# Reading a minibinder interface on a CpXC domain protein

The starting design is a 63-residue helical minibinder that lays its first helix across the strands of its target, a CpXC domain-containing protein from Acidobacteriota. Every structure and binding outcome described here comes from computation rather than experiment.

Target sequence: MALDERDFFISRNDTRSDRLTCPRCKRVNEYQMRWVVRTRKDRIPPGADERDRALFAKLRDYMIRVDDSVTCKTCGKKFDIPSQHSLVFLQT

Starting binder: SPQELMMLFDYLEIKAKTNPEVAKVYERLKKAGGMSREALKVAFKELGKKSPAYKALYEKYFQ

The predicted pose of the binder on its target:
Amino acid sequence: MALDERDFFISRNDTRSDRLTCPRCKRVNEYQMRWVVRTRKDRIPPGADERDRALFAKLRDYMIRVDDSVTCKTCGKKFDIPSQHSLVFLQT
Amino acid sequence: SPQELMMLFDYLEIKAKTNPEVAKVYERLKKAGGMSREALKVAFKELGKKSPAYKALYEKYFQ
Repeated sequence: MALDERDFFISRNDTRSDRLTCPRCKRVNEYQMRWVVRTRKDRIPPGADERDRALFAKLRDYMIRVDDSVTCKTCGKKFDIPSQHSLVFLQT
Repeated sequence: SPQELMMLFDYLEIKAKTNPEVAKVYERLKKAGGMSREALKVAFKELGKKSPAYKALYEKYFQ
């Protein structure tokens, strides 16, 4: 029986300050962004098979930004946050 | 990378909670194979047709 790989992580919500550049006015401001942080568990959950154990050994912590857009604090333009910066591996 | 596929699946699950267009694609993804590379490629390609953000993710992970 294989476990769902998402069961290998502890999840928490986190609020972080992100610095974003407005595409219209080019000003950099700080915004409070919601993130989901996924931290690998210390021990593999019960019921793991050999495939699960091999995967678990290689997993890295990561986080995903929940918010997709902000309103520029300087000029008022609502703009989308670049998605390539919304999915991030964390250093161990 | 197996972890990257899992993370892309997780990404869609999170975004589906607040975006009905993503929710539709996510439900089809679950029925089509979940975390498989081919199913995720189709999902991100479809979302990328209407969203530059998803098009960028498609190109980064699937070319």

Near the start of helix 1, binder Q3, M6 and M7 meet a patch formed by target F9, L59, Y62 and F89. Further along, binder D10, E13 and K15 form salt bridges with target R38, R6 and D68, respectively, while binder Y11 and I14 rest on target I64. From helix 4, binder L57 reaches target S83. All substitutions are in the binder, and each variant is made from and compared with the current lead, the best design up to that point.

## The middle of helix 1 and the edge of helix 4

The model suggests that D10L leaves affinity for the target far lower than before. Binder D10 pairs with target R38 and hydrogen-bonds to target Y62. Leucine can do neither and only grazes them, and binder L57 also loses its contact with target S83. The starting design remains the current lead.

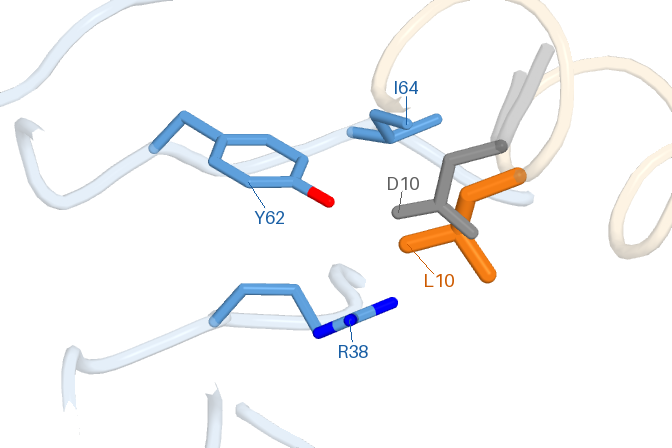
D10L, with the old side chain in gray, the new one in orange, and target R38, Y62 and I64 in blue. Each close-up shows one of several predicted models, with close polar atoms joined by dashes; a bond that most other predictions lack is treated as absent in the text.

On this prediction, A56V would make binding stronger. Alanine on helix 4 scarcely reaches target Q84, whereas valine sits against it, and the backbone of binder A53 gains a hydrogen bond to target S83. The two extra methyl groups plausibly fill a small gap. This variant becomes the current lead.

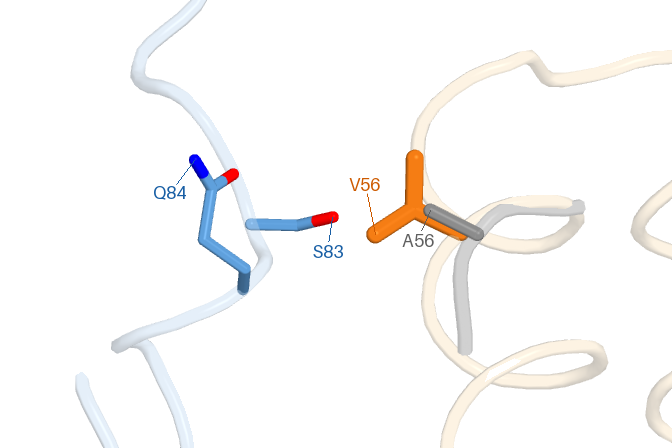
A56V beside target S83 and Q84.

With D10A in place, predicted binding stays about level, and the substitution is not kept. Alanine also gives up the bonds to target R38 and Y62, so their loss alone cannot explain the leucine result. New contacts from binder M6 to target F8, L55 and L59 may compensate, or a small side chain may be easier to accommodate beside these polar groups than a bulky, greasy one.

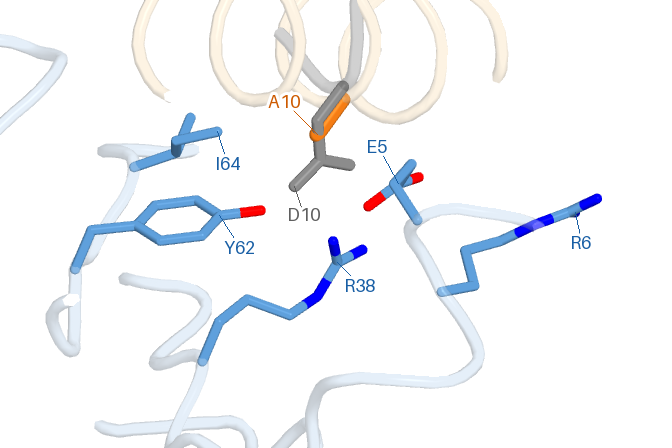
D10A with target R38, Y62 and I64.

## The start of helix 1 and the target loop

Q3L: a worse binder, by prediction. Leucine still lies against target L59, R60 and F89, but it cannot replace the hydrogen bond from glutamine to the backbone of target R60. Covering a backbone group without offering it a partner may be the cost. The current lead keeps Q3.

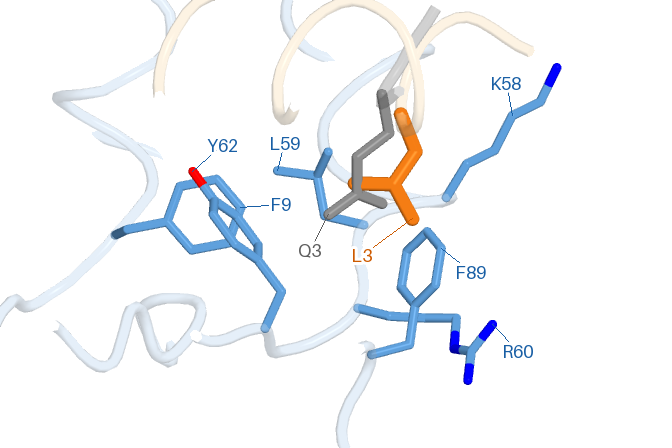
Q3L among target L59, R60 and F89.

The model suggests that Q3M also lowers affinity, so it is set aside. Flexible methionine keeps the same neighbours and adds target Y62, yet the hydrogen bond to target R60 is again missing. Extra nonpolar contact apparently does not make up for it.

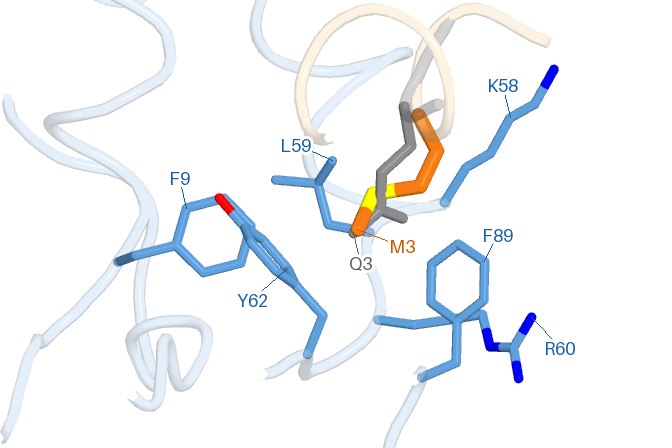
Q3M with target L59, R60, Y62 and F89.

Together, Q3N and M35I would make binding stronger on this prediction, and both enter the current lead. The shorter asparagine preserves the bond to the target R60 backbone, while binder I35, in a loop, touches target R6 as methionine did. Binder P2 now reaches target L55, and binder M6 exchanges target Y62 for L55 and L59. This variant alone cannot divide the credit between the substitutions.

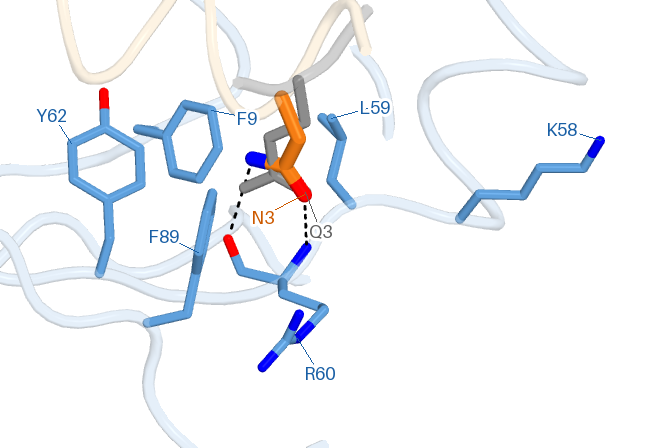
Q3N near target L59, R60 and F89.

## The contact faces of helices 1 and 4

With M6A and Y11K in place, computed binding falls sharply, and neither is kept. Binder A6 still touches target E5 but no longer reaches target F9, L55 or L59. Binder K11 retains the tyrosine's contacts with target I64 and L87 and adds a salt bridge to target D68. Lost hydrophobic burial is a likely cause, though either substitution could be responsible.

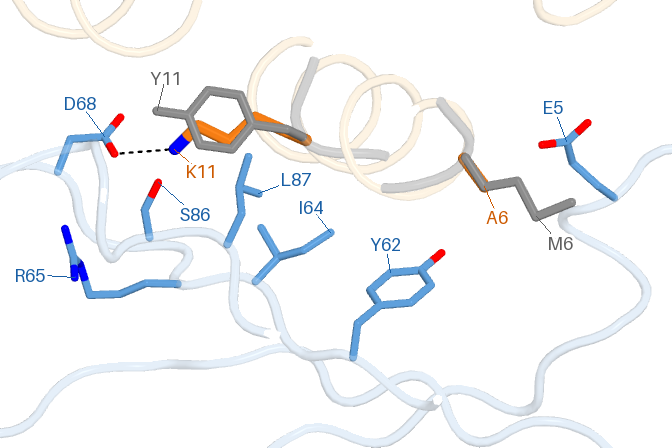
M6A and Y11K with target E5, I64, D68 and L87.

N3H: a much worse binder in the model. Histidine keeps the hydrogen bond to the target R60 backbone and adds contact with target Y62, so that bond is evidently not sufficient. Binder P2 and M6 both lose target L55, suggesting that the rigid ring changes how this end of the helix sits. N3 stays.

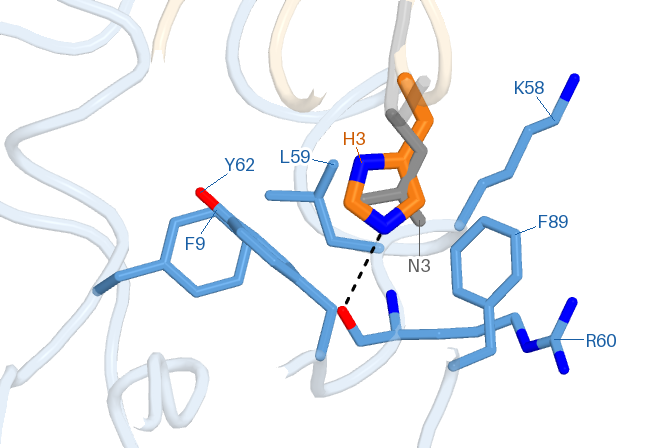
N3H among target L59, R60, Y62 and F89.

The model suggests that L57N leaves affinity far lower than before. In the current lead, binder L57 nestles against target S83 and L87, which asparagine only brushes. The hydrogen bond from binder A53 to target S83 also disappears. Helix 4 probably depends on this nonpolar anchor, and the leucine is retained.

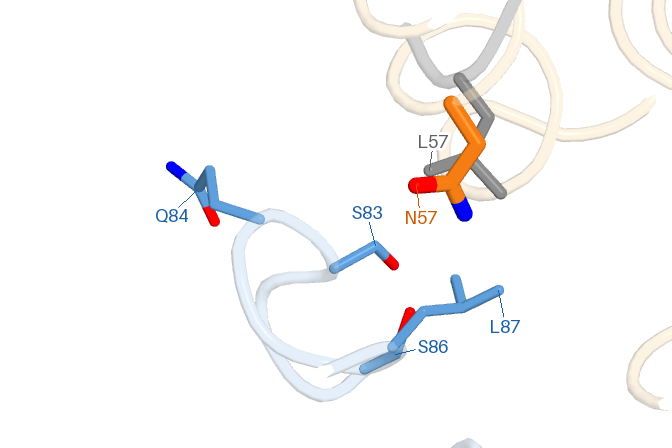
L57N beside target S83, S86 and L87.

On this prediction, N3W would make binding much weaker, and it is dropped. Tryptophan reaches target L55 but forfeits the bond to the target R60 backbone. Binder P2 and M6 lose target L55, and binder E4 loses target F89. The large ring seems to gain its contacts at the expense of its neighbours.

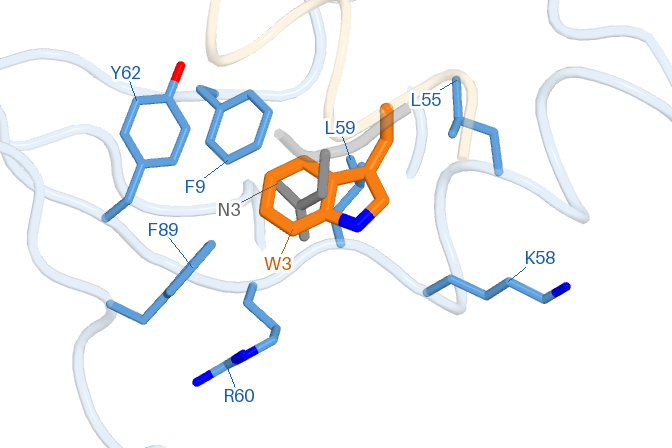
N3W with target L55, L59, R60 and F89.

With N3Q in place, expected binding stays roughly level, so the current lead keeps N3. Both amides touch target L59 and F89 and bond to the target R60 backbone. Because this variant restores glutamine while retaining binder I35, it hints that M35I contributed to the earlier gain, although the contacts at position 35 do not show how.

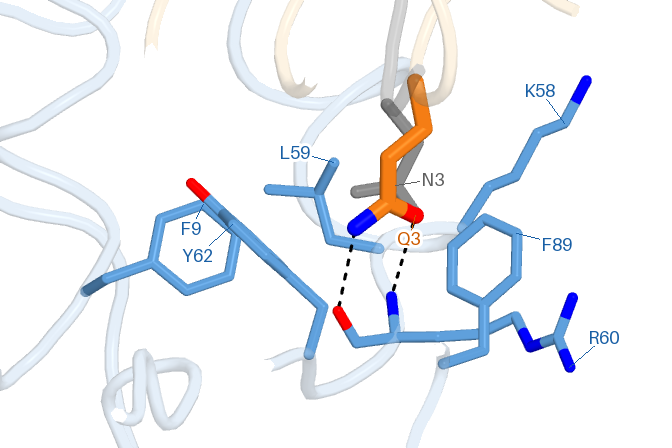
N3Q near target L59, R60 and F89.

A53L: no clear change in predicted binding. Leucine adds contacts with target D68, D80 and S83, and its backbone keeps the hydrogen bond to target S83. A hydrocarbon side chain probably gains little from lying against two aspartates and a serine. The substitution is not carried forward.

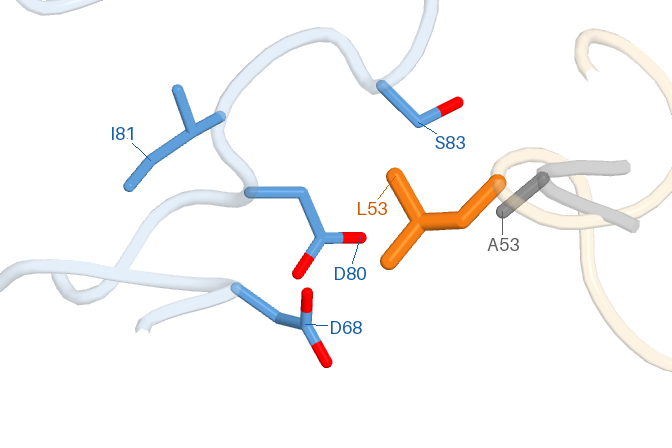
A53L beside target D68, D80 and S83.

## Around target E5, R38 and S83

The model suggests that P2R raises affinity for the target. Arginine keeps the proline's contact with target L55 and adds a salt bridge to target E5, with no other contacts changing. Its long aliphatic stem and positive tip appear well suited to a spot where a leucine lies near a glutamate. R2 joins the current lead.

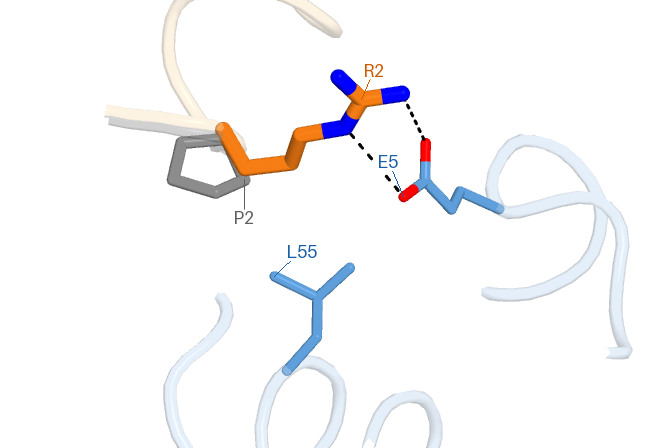
P2R with target E5 and L55.

On this prediction, N3H combined with D10Q would make binding much weaker, and the pair is discarded. Histidine again keeps the backbone bond and spreads onto target Y62, here reaching target F9 too, while binder M6 loses target L55. Binder Q10 trades the salt bridge with target R38 for a hydrogen bond and no longer bonds to target Y62. N3H alone causes a large predicted loss in an earlier variant, so the effect of D10Q is uncertain.

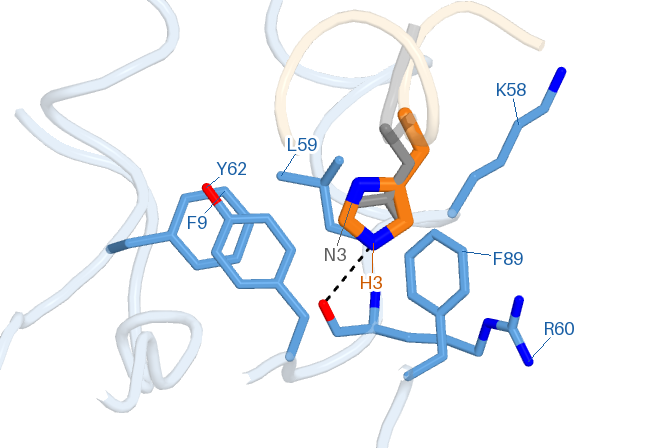
N3H with target F9, L59, R60, Y62 and F89.

With M6D in place, modelled binding falls. Aspartate abandons the methionine's contacts with target F9, L55 and L59 and puts a negative charge close to target E5. Lost packing and charge repulsion probably both contribute. The current lead keeps M6.

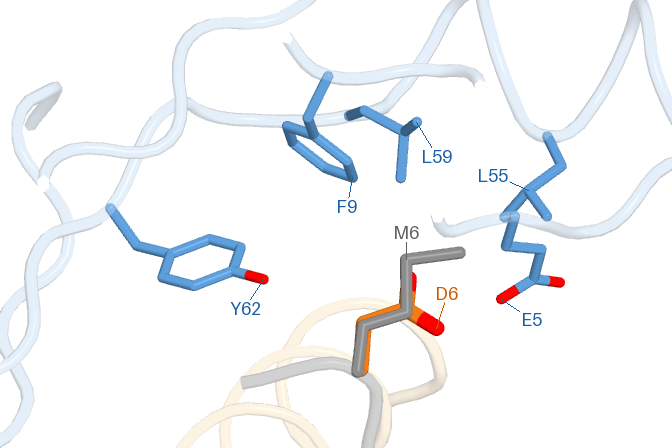
M6D among target E5, F9, L55 and L59.

E13W with A53Q: about the same predicted binding, and neither is adopted. Binder E13 pairs with target R38 in the current lead, whereas tryptophan merely skims target R6 and S11. Binder Q53 touches target S83 but loses the backbone hydrogen bond. A new salt bridge from binder D10 to target R6 may offset these losses, though the separate effects cannot be resolved.

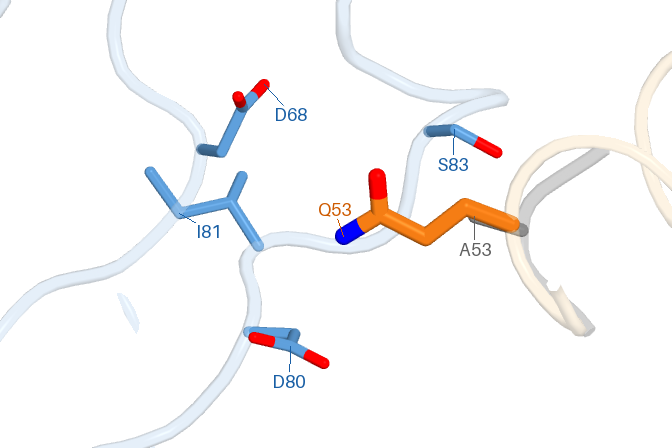
A53Q near target D68, D80 and S83.

## The whole interface

The best design overall is the P2R variant, which also carries Q3N, M35I and A56V. It is predicted to bind far better than the starting design, and its interface is modelled with confidence.

Final binder: SRNELMMLFDYLEIKAKTNPEVAKVYERLKKAGGISREALKVAFKELGKKSPAYKVLYEKYFQ

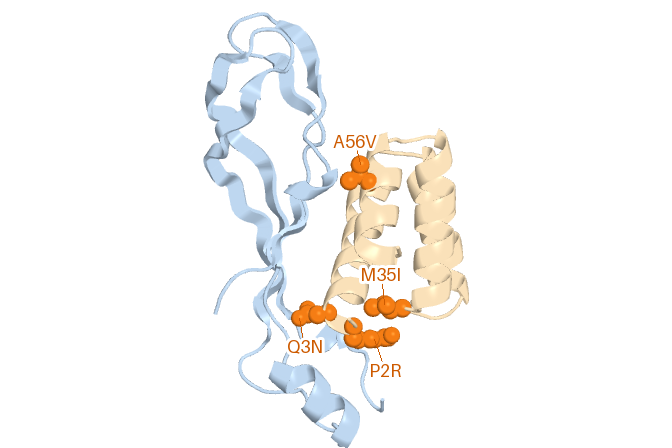
The final complex, with the target in pale blue, the binder in pale orange, and side chains that differ from the start as orange spheres.

At the start of helix 1, the predictions favor arginine at binder position 2, beside target E5 and L55, and an amide, asparagine or glutamine, at position 3 to bond to the target R60 backbone. They favor a long nonpolar side chain such as methionine at position 6, covering target F9, L55 and L59. On helix 4, they favor valine at 56 against target Q84 and leucine at 57 against target S83 and L87. Binder I35 may help, for reasons the contacts leave unclear.

Binder M7, Y11 and I14 cover the strand surface around target I64, and binder K15 pairs with target D68, but none is tested on its own. Binder position 10 accepts aspartate or alanine, and position 53 tolerates a larger side chain without a clear gain.

The predictions argue against nonpolar or aromatic side chains at binder position 3, a negative charge at 6, leucine at 10, a short polar residue at 57, and the pairing of M6A with Y11K. Throughout, they favor side chains that match the local chemistry and available space over those that simply touch more of the target.